The binder covered a largely helical surface on a glutathione S-transferase family protein from Alphaproteobacteria, where leucines and prolines lay alongside polar and positively charged side chains. The binder itself was a helical minibinder of 94 residues.

Target sequence: MSTIIFHSQPMSVYLWTASLVAAEKHVPWTVRVIEPGSDEHRRFNPFAKSPVLEHGAILLYETLAIAHYIDRAFDGPELQPESALDQAEMLRWVSLVNAYMFPTMTNGLAKERLLVPSQGGVPDEALIERSAGEFRHQLGVIDRALASNPFLAGEEISIADCFLFPHLHLASLTPEGADALAHARMASAWLARMRARPSYAATDQLRQKAA

Starting binder sequence: GVTDEEEDALFTFLSENSNSMSPEEQRAFILFHLILQLHQSGVKKVNKKLMDENYQIVKGVLKRFKDAGKLPGEAYEKLLKTLTALHEEVQTAN

Modelled complex:
């Protein structure tokens, strides 16, 4: 089988999601760094977003499409449930992550507390405060879902868990996120389960260098 | 300079032992590493002061693991040397 190449900026939460899917599927991958917004980036993805999958002659963008392709095109553990309802639950969580949790957990908390100060910037405290409130609500929803199943779409890990994990993990590293998670027992337990998986160690972007 | 193998050994050790760190210590190790990675990827204005503050915390973590017997003295010296060299690489860059 040809190796998967992810073309991406280095610190992309969606690159992390795609890498988790590949790791859970036991499929090797490499990362090729592209300059965000460059002409090359736009040739790979007209919306200049990361990651872009290359697999032989295939170029594919949009992380959900990439995750679906990896799950279906390669042998390994199934990452999508079979029933129509469970598939709908998986896709609903992916939609929630993309529409609400990415803006709150990553942009409103993790970026402001981790990336902005690392680059010498000043965190937007008003945005952080609003995002912390939204995050507590989102944790309540997540906690309720995980009360019945160990993973978002059922008994086994799915693409939905791979989408949520980078956002929740990074938010948990902020003071506001850690405080909120102290009151979200099921989400905290889920984070611990995800961090215990070999896929976390294989994909932790804070350790990895691009080839 | 620091080899990729030495750098990986340091961060693998810290990551594998993160459950034995406080939230503040975990955050410090993450911020140190993030600033290092930003520098290595060519970001010109990284927060050297923030890195130095977190370097001091991570140094204390390594010392605590040595004192508790989690990290043999020779391994401690290697990891400390690596951590210090990575810190210096960023602090001395223009």
């Amino acid at each position: 089988m040809s190796t998967i190449i992810f073309h991406s900026q280095p610190m992309s939460v969606y690159l992390w999601t795609a890498s988790l899917v590949a790791a859970e599927k036991h499929v090797p991958w490499t990362v090729r760094v592209i300059e965000p917004g460059s002409d090359e980036h736009r040739r790979f993805n007209p919306f200049a977003k990361s990651p872009v999958l290359e697999h032989g002659a295939i170029l594919l963008y949009e992380t959900l499409a990439i995750a679906h392709y990896i799950d279906r095109a390669f042998d390994g553990p199934e990452l999508q449930p079979e029933s129509a309802l469970d598939q709908a639950e998986m896709l609903r969580w992916v939609s929630l992550v993309n529409a609400y949790m990415f803006p709150t957990m990553t942009n409103g908390l993790a970026k402001e507390r981790l990336l902005v100060p690392s680059q010498g910037g000043v965190p937007d405290e008003a945005l952080i405060e609003r995002s912390a409130g939204e995050f507590r609500h989102q944790l309540g929803v997540i906690d309720r879902a995980l009360a019945s199943n160990p993973f978002l779409a059922g008994e086994e890990i799915s693409i939905a868990d791979c989408f949520l994990f980078p956002h929740l993990h990074l938010a948990s590293l902020t003071p506001e996120g850690a405080d909120a998670l102290a009151h979200a027992r099921m989400a905290s337990a889920w984070l611990a389960r995800m961090r215990a998986r070999p896929s976390y160690a294989a994909t932790d972007q804070l350790r990895q260098k691009a080839a | 300079g620091v080899t990729d193998e030495e750098e990986d050994a340091l961060f693998t050790f810290l990551s594998e032992n993160s459950n034995s760190m406080s939230p503040e210590e975990q955050r410090a190790f993450i911020l140190f590493h993030l600033i290092l990675q930003l520098h290595q990827s060519g970001v010109k204005k990284v927060n050297k002061k923030l890195m130095d503050e977190n370097y001091q915390i991570v140094k204390g973590v390594l010392k605590r693991f040595k004192d508790a017997g989690k990290l043999p003295g020779e391994a401690y010296e290697k990891l400390l040397k690596t951590l210090t060299a990575l810190h210096e690489e960023v602090q001395t860059a223009n």

Each variant carried one or more edits to the binder and was compared with the parent, the best design up to that point. All structures, and all gains, losses and neutral effects described here, were estimated by computation rather than measured.

Leu50Tyr replaced a leucine in the binder's third helix that rested against target Pro117. With the edit in place, predicted binding fell. The tyrosine still met Pro117, but binder Leu34 lost contact with target Leu114, so the larger ring may have disturbed the seating of the second helix.

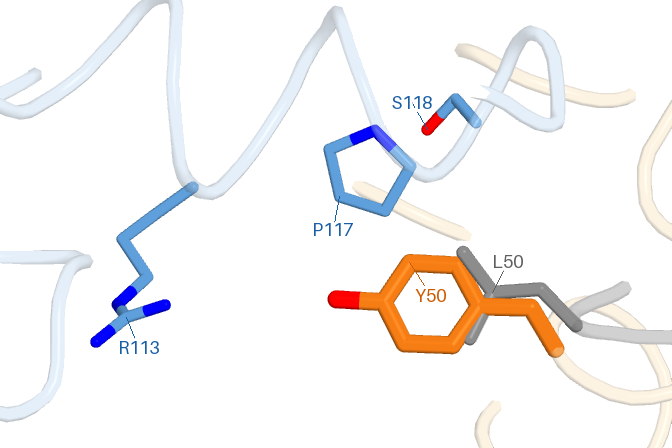
Leu50Tyr is shown with the old side chain in gray, the new one in orange, and target Arg113, Pro117 and Ser118 in blue. Throughout, dashed lines are the polar contacts of just the one model drawn; the text counts only contacts that most of the models share.

Ala9Glu + Ile30Leu + Gln40Met combined one edit in the first helix with two in the second. Ala9 had no steady target contact, Ile30 lay against target Leu173 and Leu206, and Gln40 grazed target Lys209. Our model suggested that the combination greatly enhanced recognition of the target, and it became the parent. Neither Glu9 nor Met40 held a contact, and Leu30 retained only Leu206. Elsewhere, binder Asp8 formed a salt bridge with target Lys209, and binder Gln37 met that lysine and hydrogen-bonded to the backbone of target Ala210, while binder Leu34 parted from target Leu114. Closer engagement of the target's C-terminal tail may have helped, but no single edit could be credited.

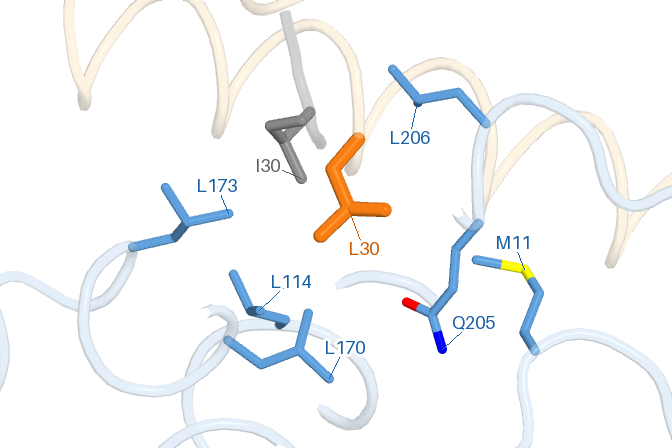
Ile30Leu is shown among target residues including Leu114, Leu170, Leu173 and Leu206.

Leu34Asp + Ile35His + Asn47Ile altered three residues that touched target Ser118. In the second helix, Leu34 also reached target Met11 and Leu115, while Asn47, in the following loop, hydrogen-bonded to the backbone of target Pro117 and Ser118. In this binder, the edits sharply reduced predicted binding, and the variant could not be placed reliably on the target. A charge in a nonpolar site and the removal of a hydrogen-bonding side chain were both plausible causes, although their effects were not separated.

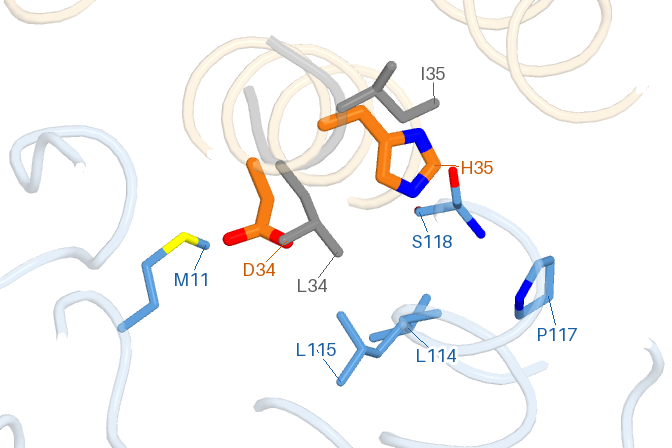
Leu34Asp + Ile35His is shown with the variant laid onto the parent's pose, beside target Met11, Leu114, Leu115, Pro117 and Ser118.

Phe29Leu changed a second-helix residue whose ring leaned on target Leu206. With leucine in place, modelled binding fell steeply. Leu29 made no lasting target contact, and the binder adopted a different pose, which suggested that the ring had helped to set the orientation of the helix.

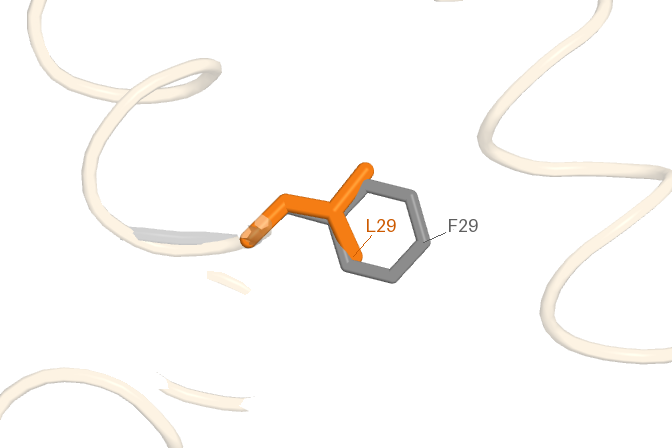
Phe29Leu is shown with the parent laid onto the variant's pose and no target residue near enough to draw.

Leu38His, farther along that helix, replaced a side chain that lay against target Ser118 and Gln119. Our model suggested that the edit hindered recognition. The histidine kept both neighbors and added a hydrogen bond to Ser118, but binder Leu34 lost target Leu115, and binder Gln37 lost target Lys209 and Ala210. The new polar bond apparently did not repay those losses.

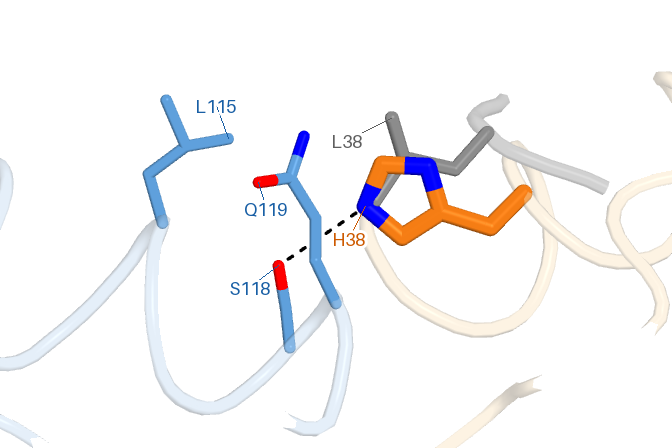
Leu38His is shown with target Leu115, Ser118 and Gln119.

Ser18Ile lay in the loop after the first helix, where the serine hydrogen-bonded to target Tyr200. In this binder, the edit boosted predicted binding, and it was carried forward. Ile18 settled against target Arg195 and Tyr200. Binder Ser15 and Leu34 gained contacts with target Ala201 and Leu114, respectively, although binder Phe29 and Gln37 gave some up. A tyrosine ring and the hydrocarbon stem of an arginine both offer nonpolar surface, which probably suited isoleucine better than a small hydroxyl group.

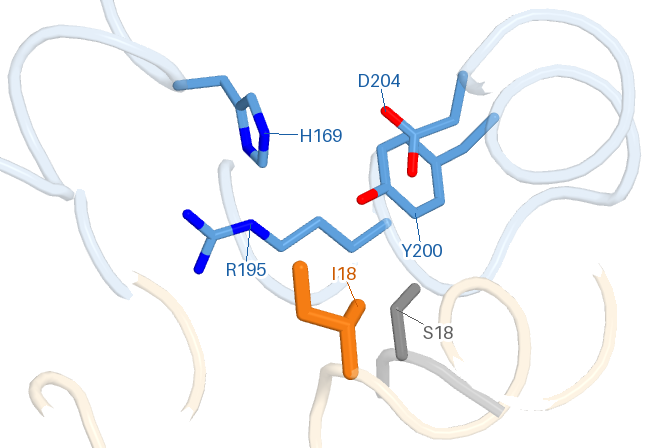
Ser18Ile is shown with target His169, Arg195, Tyr200 and Asp204.

Leu50Phe again replaced the leucine beside target Pro117. With phenylalanine in place, computed binding fell. The ring touched target Pro117 and Ser118, and binder Thr12 gained a hydrogen bond to target Arg207, but binder Arg27 lost contact with target Pro175. Since tyrosine had also fared worse than leucine, aromatic bulk seemed a likelier problem here than the tyrosine's hydroxyl.

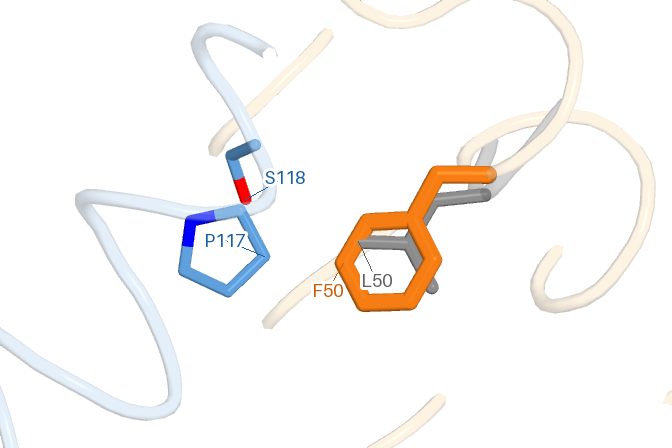
Leu50Phe is shown beside target Pro117 and Ser118.

Gln26Glu placed a negative charge in the second helix, where the glutamine had only brushed target Leu173 and Arg195. Our model suggested that this edit impaired recognition. Glu26 met Leu173 and formed a salt bridge with Arg195, but binder Ile18 lost that arginine, and binder Ser15 exchanged target Ala201 and Asp204 for Arg207. The salt bridge may have competed with more useful packing around the binder's loop.

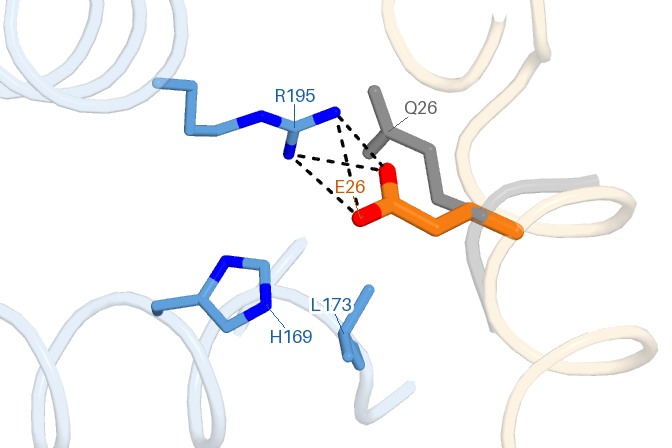
Gln26Glu is shown with target His169, Leu173 and Arg195.

Leu34Gly removed a side chain that, in this parent, spanned target Leu114, Leu115 and Ser118. In this binder, the edit reduced predicted binding. Gly34 held none of those contacts. It probably left nonpolar surface uncovered, and the flexibility of glycine may also have weakened the helix.

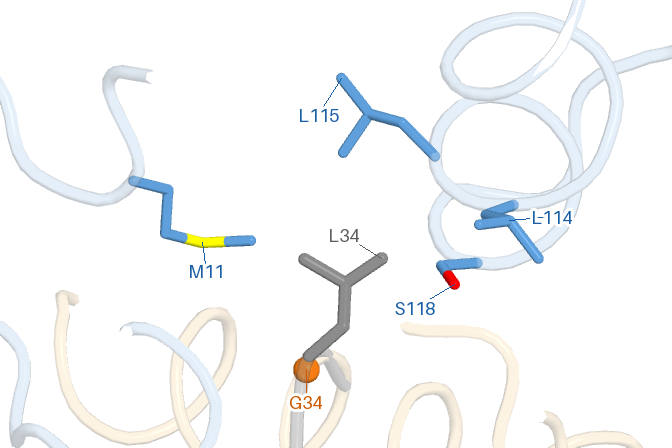
Leu34Gly is shown facing target Met11, Leu114, Leu115 and Ser118.

Glu7Tyr + Arg27Phe + Val43Ser affected the first helix, the second helix and the loop beyond it. Glu7 had no stable partner in this parent, and Val43 just reached target Gln119. Arg27 lay along target Leu114, Leu173 and Pro175 and hydrogen-bonded to the Leu173 backbone. With these edits in place, predicted binding dropped sharply. Tyr7 met target Lys209 and bonded to the backbone of target Gln208, whereas Ser43 had no steady contact. Phe27 touched target Arg113, Leu114, Thr174 and Pro175 but lacked the backbone bond, and binder Ile18 shifted from target Arg195 and Tyr200 to Leu173. The missing bond and altered loop packing may both have contributed, although the cost could not be assigned to one edit.

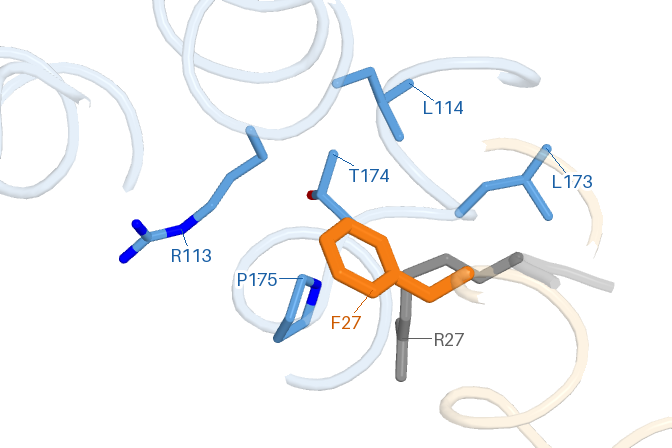
Arg27Phe is shown with target Arg113, Leu114, Leu173, Thr174 and Pro175.

Leu30Phe enlarged a second-helix residue that by then touched target Leu114 and Leu173. Our model suggested that the edit enhanced recognition, and the variant became the parent. Phe30 kept both contacts and also reached target Leu170 and Leu206. Around it, binder Thr12 bonded to target Arg207 and binder Leu38 met target Gln119, while binder Ser15 and Leu34 lost target Asp204 and Leu114, respectively. The ring probably filled this cluster of target leucines more completely than the smaller side chain had.

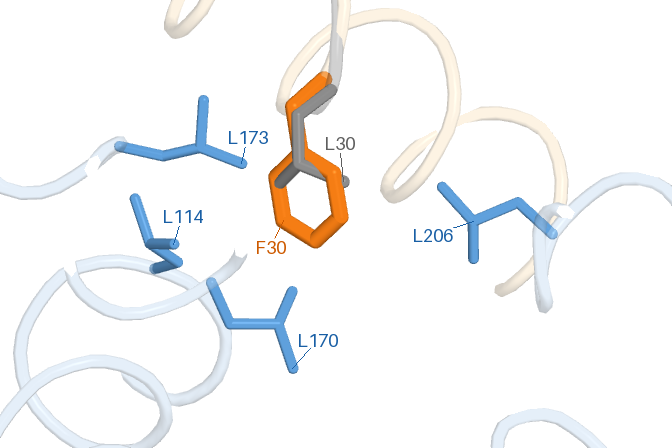
Leu30Phe is shown among target Leu114, Leu170, Leu173 and Leu206.

Thr12Asp changed the first-helix threonine that hydrogen-bonded to target Arg207. In this binder, the edit did not appreciably alter predicted binding, and the parent was kept. Asp12 formed a salt bridge with the same arginine. The added attraction may have been offset by the cost of stripping water from a charged group.

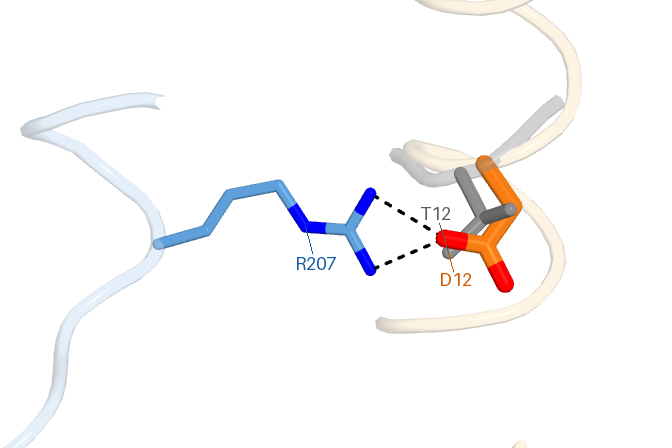
Thr12Asp is shown beside target Arg207.

Glu7Asp shortened a first-helix side chain that now formed a salt bridge with target Lys209. With aspartate in place, modelled binding stayed about level, and glutamate was retained. The bridge persisted, presumably because the flexible lysine could accommodate either length.

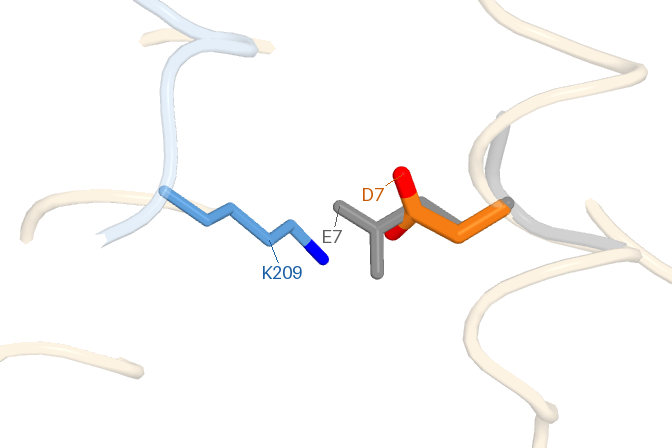
Glu7Asp is shown beside target Lys209.

Val43Ala trimmed the loop residue that skimmed target Gln119. Our model suggested that the edit had little effect on recognition, and it was not adopted. Ala43 had no consistent contact, and binder Leu38 also lost Gln119, implying that packing against this glutamine contributed little.

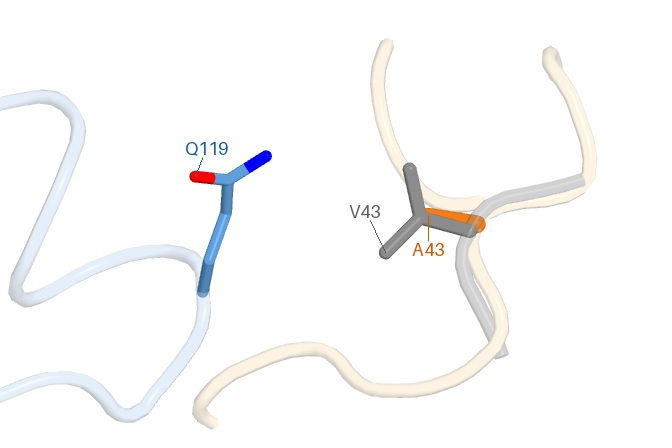
Val43Ala is shown near target Gln119.

Ile18Leu exchanged the loop residue lying against target Arg195 and Tyr200 for its isomer. In this binder, the edit left predicted binding essentially unchanged, and isoleucine stayed. Leu18 kept both partners, although binder Ser15 lost target Ala201. Nonpolar character appeared to matter more here than the position of the branch.

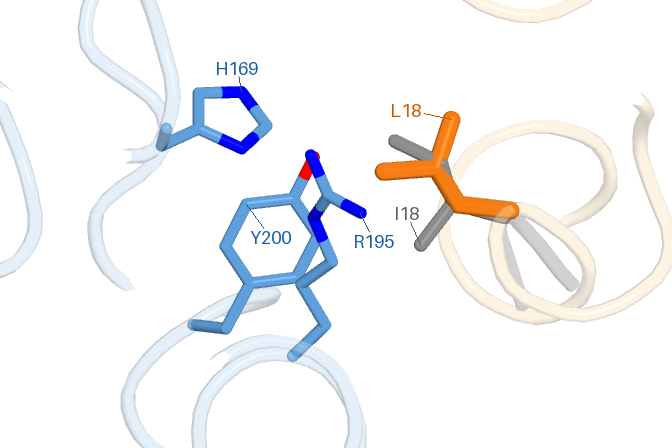
Ile18Leu is shown with target His169, Arg195 and Tyr200.

Arg27Trp replaced the arginine that ran along target Leu114, Leu173 and Pro175 and bonded to the Leu173 backbone. With tryptophan in place, computed binding fell. Trp27 still touched Leu173 and Pro175 but lost the hydrogen bond and the contact with Leu114, which binder Leu34 picked up. Consistent with the variant containing Phe27, an aromatic ring seemed a poor substitute for arginine's combination of a long stem and a hydrogen-bonding tip.

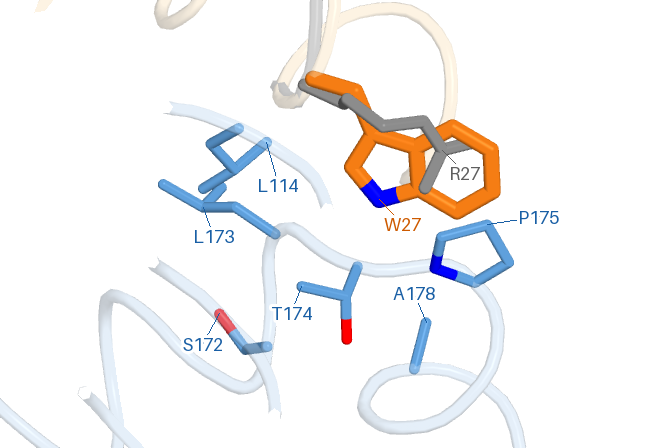
Arg27Trp is shown among target residues including Leu114, Leu173, Thr174 and Pro175.

The best design overall carried Ala9Glu + Ser18Ile + Ile30Phe + Gln40Met relative to the start. It was predicted to bind far better than the starting design, and its interface was modelled with confidence.

Final binder sequence: GVTDEEEDELFTFLSENINSMSPEEQRAFFLFHLILQLHMSGVKKVNKKLMDENYQIVKGVLKRFKDAGKLPGEAYEKLLKTLTALHEEVQTAN

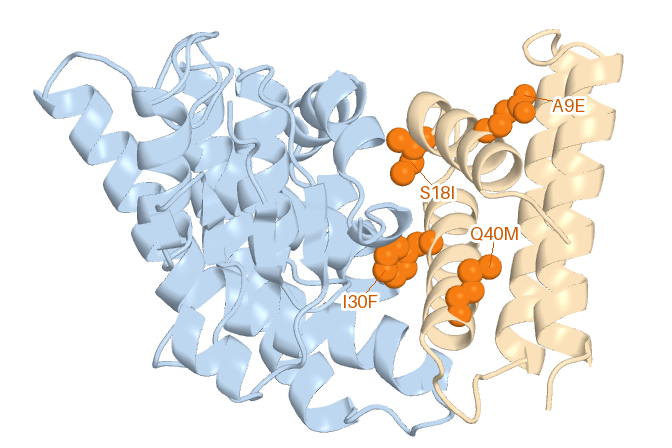
The whole final complex is shown with the target in pale blue, the binder in pale orange, and side chains that differ from the start as orange spheres.

The predictions favored a binder whose second helix covered the target's leucines with nonpolar side chains. They preferred phenylalanine at binder position 30, among target Leu114, Leu170, Leu173 and Leu206, a second phenylalanine at 29, and leucines at 34 and 38 against target Leu115 and Ser118. Around this core, they favored isoleucine or leucine at 18 against target Arg195 and Tyr200, arginine at 27 bonded to the target backbone, and leucine at 50 on target Pro117, with binder Asn47 keeping its backbone bonds nearby. The edges were more tolerant, accepting glutamate or aspartate at binder position 7, threonine or aspartate at 12, and valine or alanine at 43. The predictions disfavored aromatic rings at 27 and 50, leucine at 29, glycine at 34, and the combined replacement of Leu34, Ile35 and Asn47. They also disfavored glutamate at 26 and histidine at 38, where a new polar bond came with the loss of existing packing.